# Nanobody Design Review: Binding the Helical Face of a WXG100-Family Secretion Target

The surface covered here is a mostly greasy stretch of helix, lined with leucines and phenylalanines and edged by a few charged and polar groups. It belongs to a *Streptomyces* protein of the WXG100 family, small helical proteins linked to type VII secretion. The binder is a nanobody, which meets this surface with its three loops, CDR1, CDR2 and CDR3.

Everything below is computed: a model predicted the structures, and its score for the interface, not a laboratory assay, settled each outcome.

Target sequence: MGMNGADLARLRELASKFDGDANQLQGLITSLQTACNDSGGYWTGGKAQQFRAEWESLKPTFDRFVETLRDAGRAARTNADNIDHATN

Starting nanobody sequence: QVQLVESGGGLAKPGGSLRLSCVATGTISSLNLWGWYRQAPGKDRELVAEILREFLANYADSVKGRFTISRDDAKNAVYLQMSDLKSEDTAVYYCNIILIRIGPDDLAISRYWGQGTRVTVSS

Predicted starting complex, target first:
């Protein structure tokens, strides 16, 4: 199976999308962490404690998803570069 | 409130396949994380798989390559396709969803569980 210029362009676009999605997810993680940190000064009681506990439990999962997206972006770029070298 | 209804459990032979389904009722926030957990007799509940987006999922090492999690947002559903089943996969499987709401006046993380569906793999 051979790759053509349209396939190469599609792979590079996919790499950019993975990186963009990673950046967006990182932004979400930052927003939740900031809310968690700030809520200690003004938001108290059971609901606030539950929010902070749930976020602390969940953050490693979201960190892992960011890394998965970064890895996917790198893999797509590597495949595109390999194809580019093979056809040029 | 969210309610989760699991189905698809049952008896399988080693090497066999089962497909678990879980459907949510109620209001689901746009940012949500589905998961499948399992609990074997005498053991702690453990994560099997979790999925944030169609191509963004994590799996326990013990099920990688054999199980596939997927989601269908139009049906408010998550699935677990289990293949190459082993006796070690025998457990009660629980569907889970985490709803995340972020807004000026709406900040919350809520976790909901299904009642579980039993999977038995016996030689």
């Amino acid at each position: 199976m051979g790759m053509n210029g349209a396939d190469l362009a599609r792979l590079r676009e996919l790499a950019s999308k993975f990186d963009g999605d990673a950046n967006q997810l990182q932004g979400l993680i930052t927003s939740l962490q900031t809310a968690c940190n700030d809520s200690g000064g003004y938001w108290t009681g059971g609901k606030a404690q539950q929010f902070r506990a749930e976020w602390e439990s969940l953050k490693p999962t979201f960190d892992r998803f960011v890394e998965t997206l970064r890895d996917a972006g790198r893999a797509a770029r590597t495949n595109a570069d390999n194809i580019d070298h093979a056809t040029n | 409130q969210v309610q989760l209804v699991e189905s698809g459990g049952g008896l399988a032979k080693p090497g066999g396949s089962l497909r678990l389904s879980c459907v949510a009722t109620g209001t689901i926030s746009s940012l949500n994380l589905w998961g499948w957990y399992r609990q074997a007799p005498g053991k702690d509940r453990e994560l099997v798989a979790e999925i944030l987006r169609e191509f963004l999922a994590n799996y326990a090492d013990s099920v990688k390559g054999r199980f596939t999690i997927s989601r269908d947002d139009a049906k408010n559903a998550v699935y677990l396709q289990m293949s190459d089943l082993k006796s070690e996969d025998t457990a009660v499987y629980y569907c889970n969803i985490i709803l995340i709401r972020i807004g000026p006046d709406d900040l919350a993380i809520s976790r909901y569980w299904g009642q579980g569906t039993r999977v038995t793999v016996s030689s």

Residues are numbered sequentially along each chain, not by an antibody scheme. In the starting model, CDR1 rested on the target's Leu28 and Phe65. CDR2 ran along Leu25, Phe62, Phe65 and Leu69, while CDR3 covered Leu32, Ala35, Phe51, Trp55 and Leu58. Each variant was built on the incumbent, the best design so far, and replaced it only if predicted to be better.

## 1. Ile109Val

Ile109, in the binder's CDR3, packed against the target's Phe51, Glu54 and Trp55. This substitution trimmed it to valine. The variant was predicted to destabilize the complex strongly, and the starting design remained the incumbent. The model no longer placed the residue reliably, so no new contacts can be read. Valine is slightly smaller, which may have left this pocket underfilled.

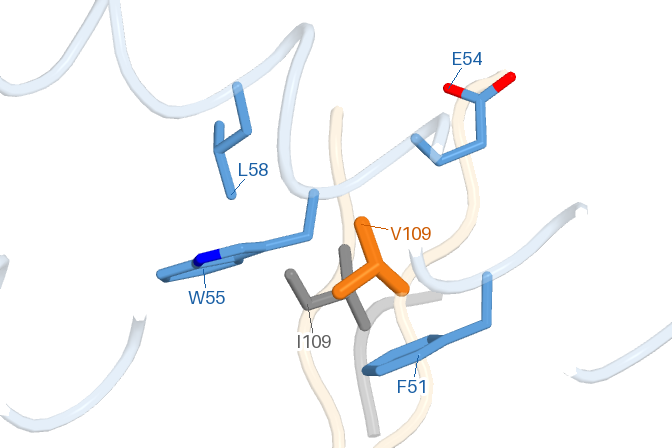
Close-up of Ile109Val, with the old side chain gray, the new one orange, and the target's Phe51, Glu54, Trp55 and Leu58 blue. The close-ups each come from a single predicted structure, whose polar contacts are dashed; the description keeps to bonds found in a majority of the models.

## 2. Ile109Gly

The same CDR3 residue, still touching Phe51, Glu54 and Trp55 on the target, was changed to glycine. The substitution was predicted to be severely harmful, and the incumbent stayed. Again the position could not be modelled with confidence. Glycine has no side chain to cover the target's aromatic residues, a likely reason for the loss.

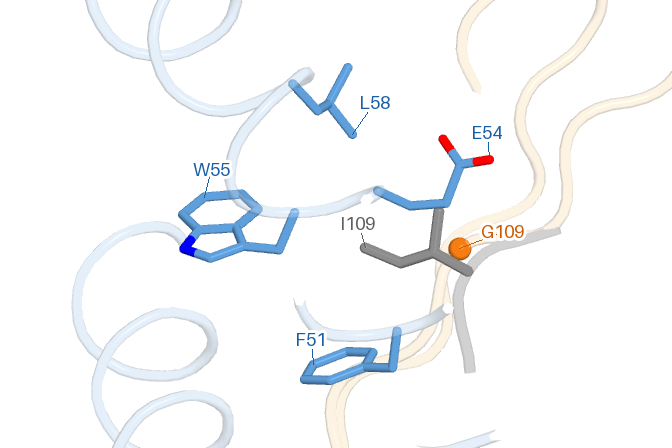
Close-up of Ile109Gly, laid onto the earlier design's pose, with the target's Phe51, Glu54, Trp55 and Leu58.

## 3. Phe55Tyr

Phe55 sits in CDR2 and had no steady contact with the target. Tyrosine keeps the aromatic ring and adds a hydroxyl. This variant was predicted to strengthen binding and became the incumbent. Tyr55 formed a hydrogen bond to the target's Asp21, and that added polar contact probably accounts for the gain.

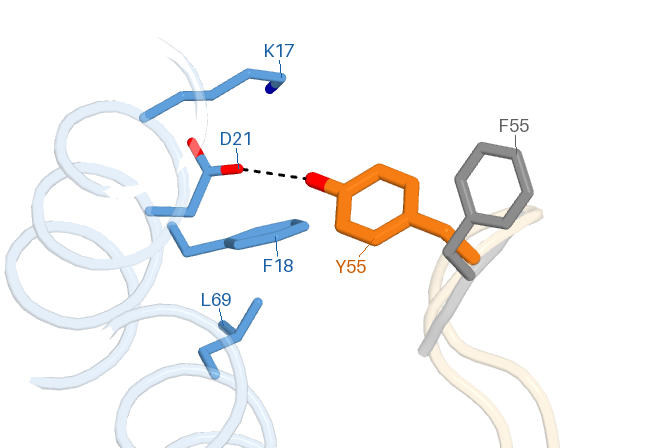
Close-up of Phe55Tyr, with the target's Lys17, Phe18, Asp21 and Leu69.

## 4. Leu56Met

Next to Tyr55 in CDR2, Leu56 packed on the target's Phe65, Thr68 and Leu69. Methionine took its place. The predicted effect was strongly destabilizing, so the incumbent was kept. Met56 still reached Phe65 and Leu69 but lost Thr68. Its longer, more flexible chain may have fitted less well, though one lost contact hardly explains so large a drop.

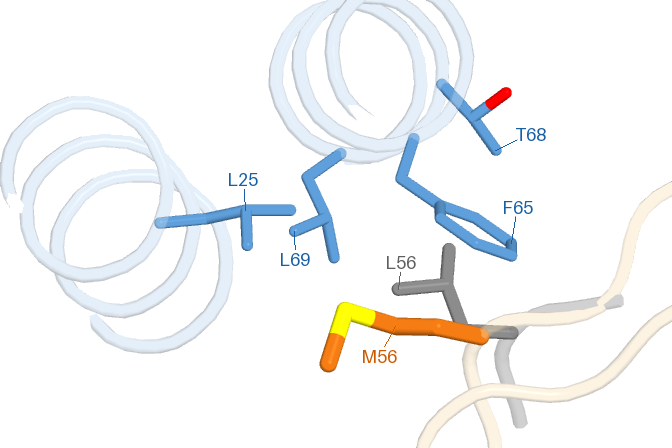
Close-up of Leu56Met, with the target's Leu25, Phe65, Thr68 and Leu69.

## 5. Tyr55Phe + Leu107Pro + Arg111Asp

Three substitutions came together. In CDR2, Tyr55 held its hydrogen bond to the target's Asp21. In CDR3, Leu107 packed on Ala35, Trp43 and Phe51, and Arg111 formed a salt bridge with Glu54. The variant was predicted to weaken binding greatly, and the incumbent stood. Phe55 and Asp111 had no steady contacts, and Pro107 kept only Trp43 and Phe51, while the binder's Ile102 gained Leu28. Placing a negative aspartate near the target's negative Glu54 may have contributed, but the shares cannot be separated.

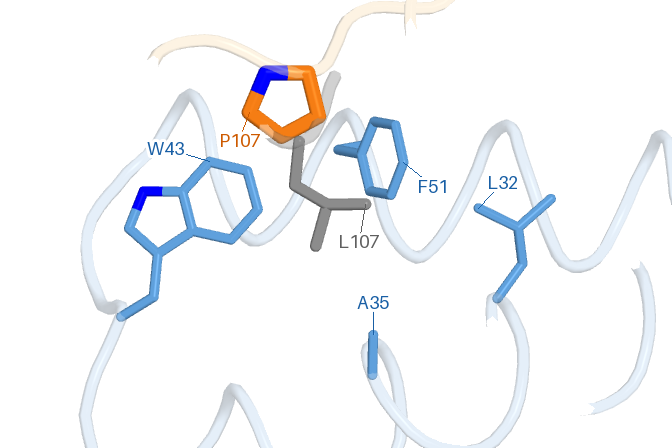
Close-up of Leu107Pro, with the target's Leu32, Ala35, Trp43 and Phe51.

## 6. Leu56Glu

Leu56, in contact with the target's Phe65, Thr68 and Leu69, was replaced by glutamate. The substitution was predicted to be highly harmful, leaving the incumbent unchanged. No dependable placement emerged for Glu56. A charged side chain is a poor match for a spot bordered by Phe65 and Leu69, which plausibly explains the result.

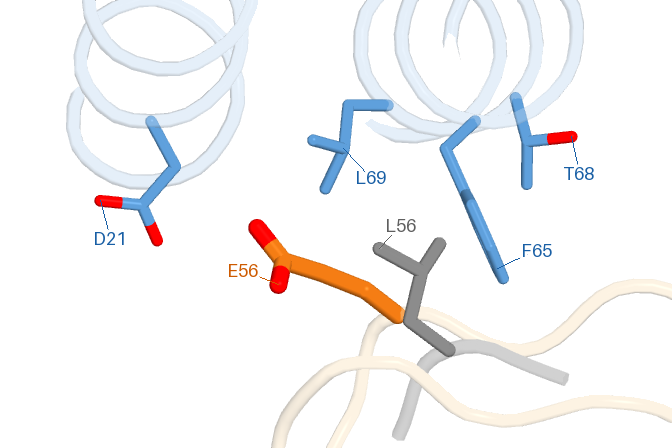
Close-up of Leu56Glu, with the target's Asp21, Phe65, Thr68 and Leu69.

## 7. Leu52Ala + Ile98Ala + Leu107Ile

In CDR2, Leu52 packed on the target's Leu25, Phe62 and Phe65. In CDR3, Ile98 covered Leu58, and Leu107 touched Ala35, Trp43 and Phe51. All three were changed at once. The complex was predicted to be much less stable, and the incumbent remained. None of the new residues was placed confidently. The two alanines removed greasy bulk, a probable cause, though no single substitution can be blamed.

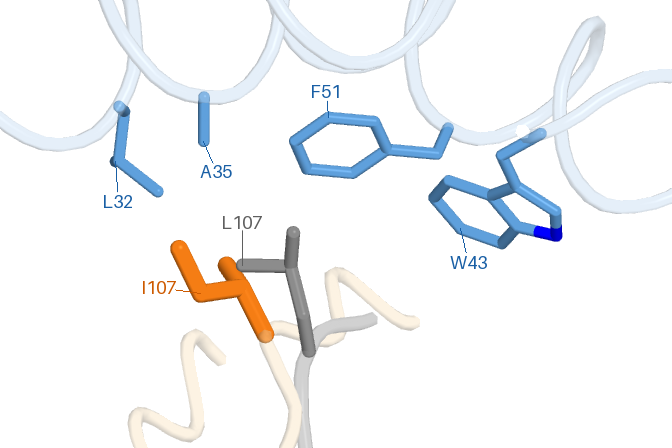
Close-up of Leu107Ile, with the target's Leu32, Ala35, Trp43 and Phe51.

## 8. Leu31Ile + Arg53Met + Leu107Tyr

Here Leu31 in CDR1 packed on the target's Leu28, Arg53 in CDR2 had no steady contact, and Leu107 in CDR3 touched Ala35, Trp43 and Phe51. Together, the substitutions were predicted to be helpful, and the variant became the incumbent. Ile31 kept Leu28, Met53 still lacked a steady partner, and Tyr107 held Ala35 and Phe51 but not Trp43. These contacts do not explain the gain, nor show which substitution produced it.

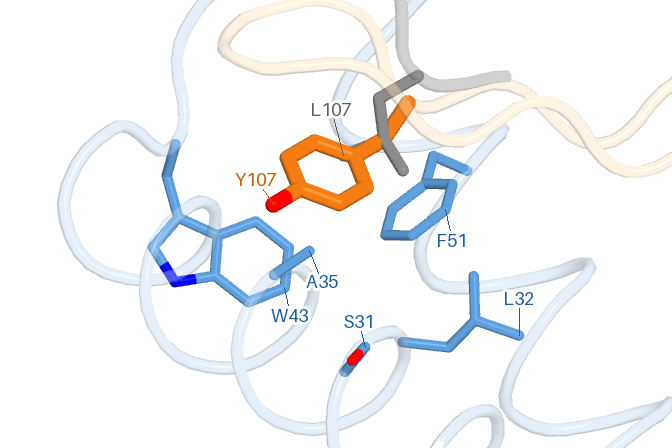
Close-up of Leu107Tyr, with the target's Ser31, Leu32, Ala35, Trp43 and Phe51.

## 9. Tyr55Ile

In the new incumbent, Tyr55 packed on the target's Phe18 as well as hydrogen-bonding to Asp21. Isoleucine replaced it. Binding was predicted to weaken, and the incumbent was retained. Ile55 still packed on Phe18 but lost the bond to Asp21; elsewhere, the binder's Ile100 let go of Leu58. Isoleucine cannot form a side-chain hydrogen bond, which fits the decline.

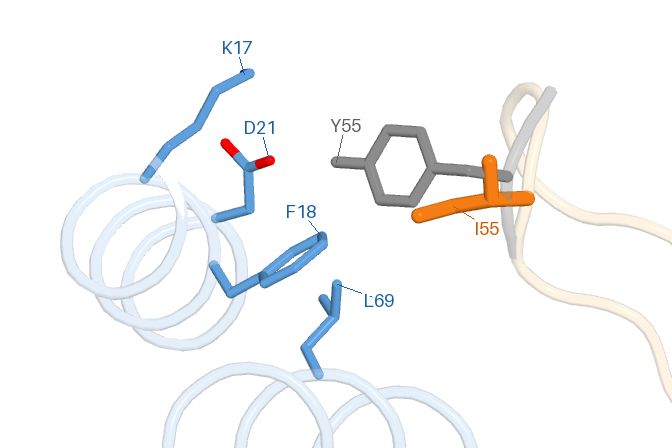
Close-up of Tyr55Ile, with the target's Lys17, Phe18, Asp21 and Leu69.

## 10. Tyr55Ser

This substitution put serine where Tyr55 had contacted the target's Phe18 and Asp21. It was predicted to be harmful, and the incumbent held its place. Ser55 made no steady contact, although Glu50 of the binder gained a hydrogen bond to Thr61. Serine has a hydroxyl but is much smaller than tyrosine, so it was probably too short to replace either contact.

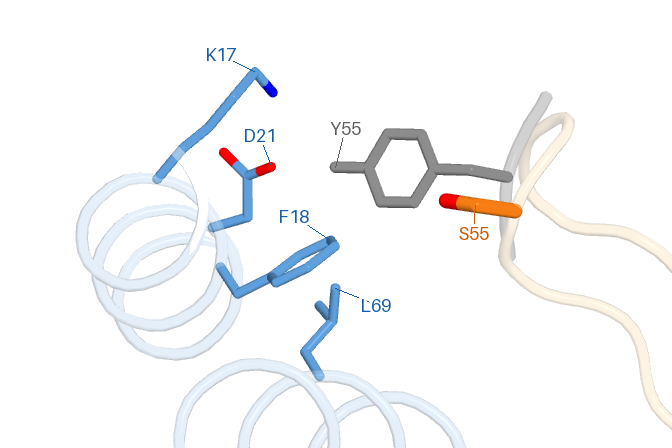
Close-up of Tyr55Ser, with the target's Lys17, Phe18, Asp21 and Leu69.

## 11. Tyr55Phe

Tyr55, with its packing on Phe18 and hydrogen bond to Asp21, was changed to phenylalanine, which differs only by lacking the hydroxyl. The complex was predicted to be destabilized, and the incumbent was kept. Phe55 had no steady target contact. With the ring preserved, the missing hydroxyl is the likeliest reason.

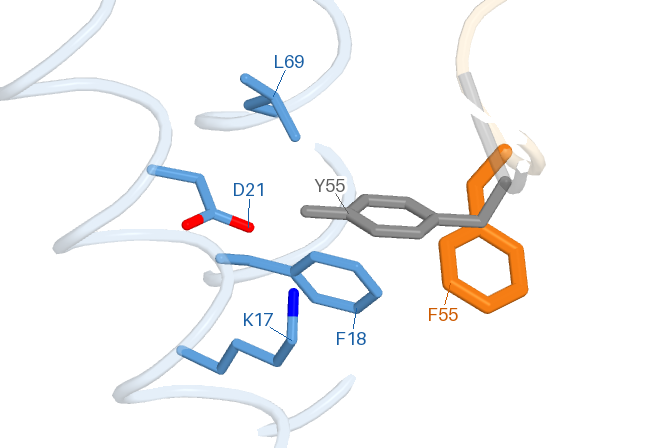
Close-up of Tyr55Phe, with the target's Lys17, Phe18, Asp21 and Leu69.

## 12. Leu33Ile + Leu52Lys + Ile109Val

Leu33 in CDR1 packed on the target's Phe65, and Leu52 in CDR2 on Leu25, Phe62 and Phe65. Ile109 in CDR3 covered Phe51, Glu54, Trp55 and Leu58. The combined variant was predicted to weaken binding severely, so the incumbent stayed. All three new residues lacked a reliable placement. A charged lysine among greasy neighbors is a plausible contributor, but Ile109Val had already been strongly harmful alone in the starting design.

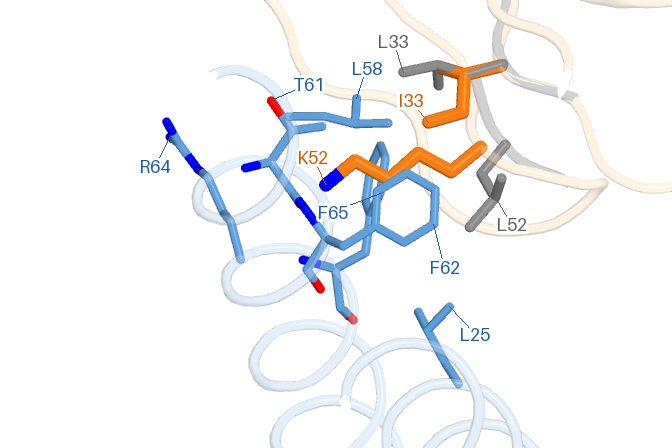
Close-up of Leu52Lys and Leu33Ile, laid onto the earlier design's pose, with the target's Leu25, Leu58, Thr61, Phe62, Arg64 and Phe65.

## 13. Leu56Trp

Leu56 still packed on the target's Phe65, Thr68 and Leu69 when tryptophan was substituted. The change was predicted to be strongly destabilizing, and the incumbent was unchanged. Trp56 lost Thr68 but packed on Asp21, Leu25, Phe65 and Leu69 and hydrogen-bonded to Asp21, while Tyr55 lost its own bond there. The bulky newcomer probably displaced Tyr55, so more contacts did not mean a better interface.

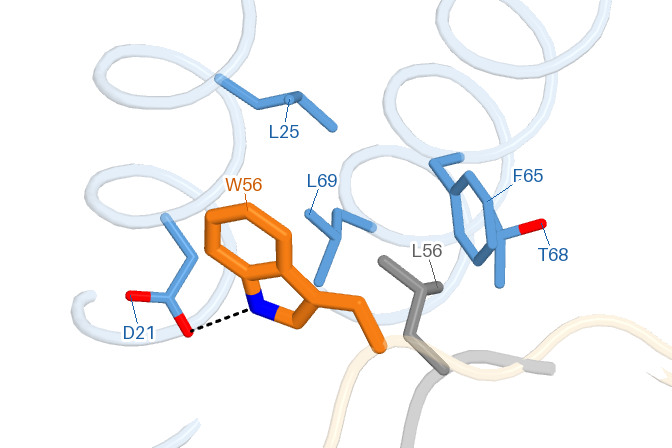
Close-up of Leu56Trp, with the target's Asp21, Leu25, Phe65, Thr68 and Leu69.

## 14. Ile31Leu + Ile100Thr + Tyr107Phe

Ile31 touched the target's Leu28; Ile100 in CDR3 packed on Leu32, Leu58 and Phe62; Tyr107 met Ala35 and Phe51. All three were replaced together. The variant was predicted to be very harmful, and the incumbent survived. No new contacts could be trusted. Threonine is more polar than isoleucine and may have suited that greasy site poorly, but the test did not isolate it.

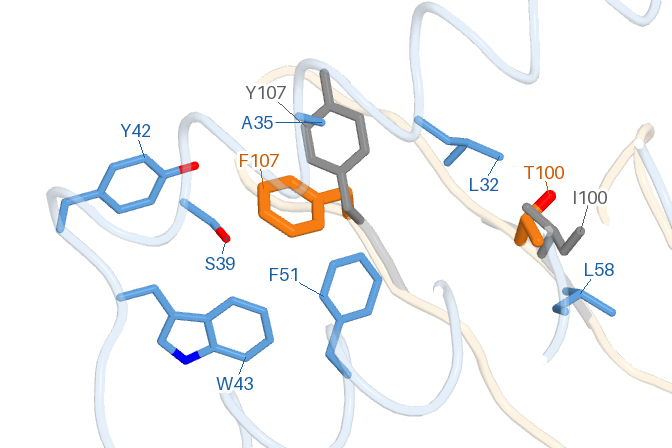
Close-up of Tyr107Phe and Ile100Thr, with the target's Leu32, Ala35, Ser39, Tyr42, Trp43, Phe51 and Leu58.

## 15. Leu56Pro

Proline replaced Leu56, which had been packing on the target's Phe65, Thr68 and Leu69. This variant was predicted to stabilize the complex and became the incumbent. Pro56 itself kept only Leu69. Around it, Ile31 gained Phe62, and Tyr55 exchanged its hydrogen bond to Asp21 for packing on Asp21 and Leu25. Proline's restricted backbone may have held the loop in a favorable shape.

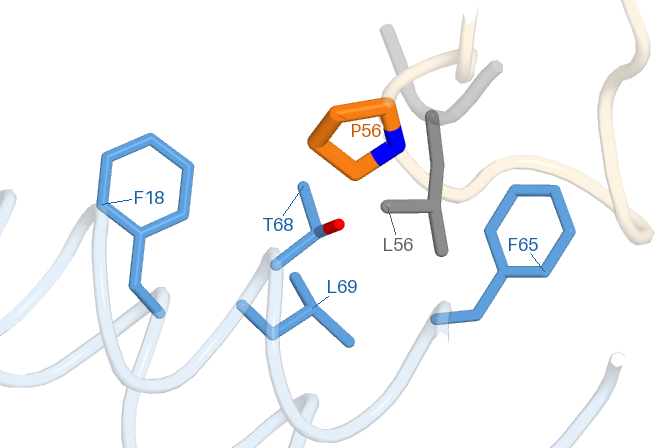
Close-up of Leu56Pro, with the target's Phe18, Phe65, Thr68 and Leu69.

## 16. Tyr107Pro

By now Tyr107 packed on the target's Ala35, Trp43 and Phe51. Proline was substituted. The change was predicted to be harmless, with no meaningful gain or loss, and the incumbent kept its tyrosine. Pro107 retained only Trp43, while Met53 in CDR2 picked up Leu28. That new greasy contact may have offset the lost ones.

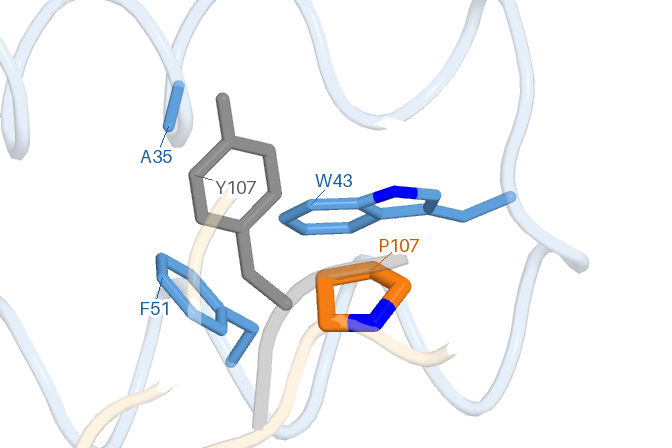
Close-up of Tyr107Pro, with the target's Ala35, Trp43 and Phe51.

## 17. Leu52Ile + Met53Glu + Ile109His

Leu52 packed on the target's Leu25, Phe62 and Phe65, Met53 only grazed Leu28, and Ile109 covered Phe51, Glu54, Trp55 and Leu58. Changed together, they were predicted to destabilize the complex strongly, and the incumbent remained. None of the replacements had a dependable position. Histidine is more polar than isoleucine and may have fitted its greasy surroundings poorly, though the three effects are inseparable.

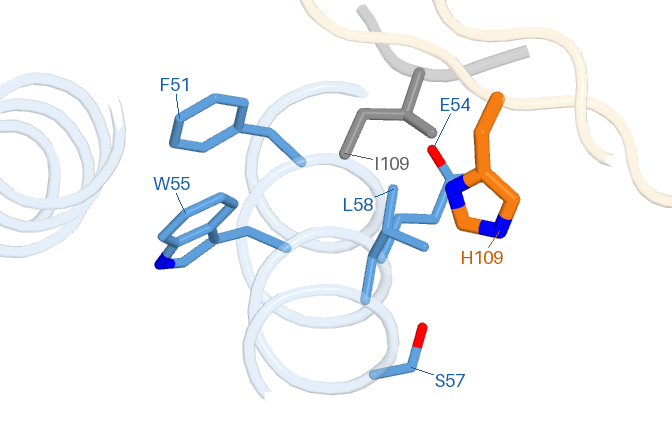
Close-up of Ile109His, with the target's Phe51, Glu54, Trp55, Ser57 and Leu58.

## 18. Ile51Leu + Leu52Trp + Ser110Arg

In CDR2, Ile51 made slight contact with the target's Phe65, beside Leu52 on Leu25, Phe62 and Phe65. Ser110 in CDR3 had no steady partner. The three substitutions were predicted to be severely harmful in combination, and the incumbent was not replaced. Their new contacts could not be resolved. Tryptophan may have been too large for the space leucine filled, but the other changes could also have mattered.

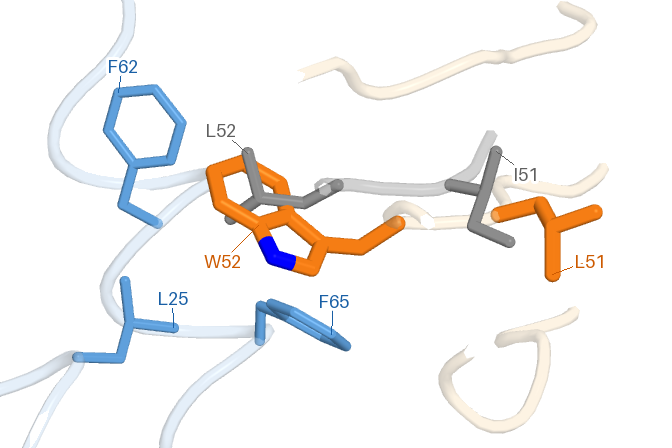
Close-up of Leu52Trp and Ile51Leu, with the target's Leu25, Phe62 and Phe65.

## The resulting design

The best design was the Leu56Pro variant. Relative to the start, it carried Leu31Ile, Arg53Met, Phe55Tyr, Leu56Pro and Leu107Tyr, and it was predicted to bind far more strongly.

Final nanobody sequence: QVQLVESGGGLAKPGGSLRLSCVATGTISSINLWGWYRQAPGKDRELVAEILMEYPANYADSVKGRFTISRDDAKNAVYLQMSDLKSEDTAVYYCNIILIRIGPDDYAISRYWGQGTRVTVSS

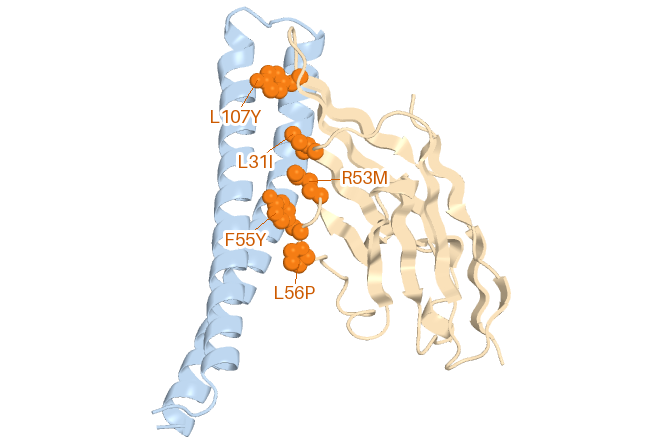
The whole final complex, with the target pale blue, the binder pale orange, and the side chains that differ from the start shown as orange spheres.

## What this target wants from a binder

The predictions favor a greasy core that closely fits the target's helices. The clearest anchor was Ile109 over Phe51, Glu54, Trp55 and Leu58: shortening it to valine or removing its side chain was strongly harmful in the starting design. Leu52, facing Leu25, Phe62 and Phe65, also looks worth keeping. Every variant that changed it fared much worse, but always alongside other substitutions. The case for keeping Leu33, Ile98 and Ile100 is similar but thinner, since each was changed only once, in a group.

At position 55, the predictions favor tyrosine, whose ring and hydroxyl can reach the area around Asp21. Phenylalanine, isoleucine and serine each did worse alone. Its exact contacts shifted with its neighbor, so the hydrogen bond to Asp21 was not indispensable. At position 56, proline was preferred over leucine, while methionine, glutamate and tryptophan were all strongly unfavorable in leucine's place. Loop shape may matter more there than the number of contacts.

Position 107 seems more forgiving, since tyrosine and proline performed about equally in the final background. Glu50, modelled in a salt bridge with Arg64, and Asn58, hydrogen-bonded to Thr68, offer polar contacts at the edge, but neither was tested by substitution.

The main things to avoid are trimming Ile109, crowding Tyr55 with a bulky neighbor, and placing charge at position 56. Charge at position 52 is also a doubtful choice, although it was tested only in combination.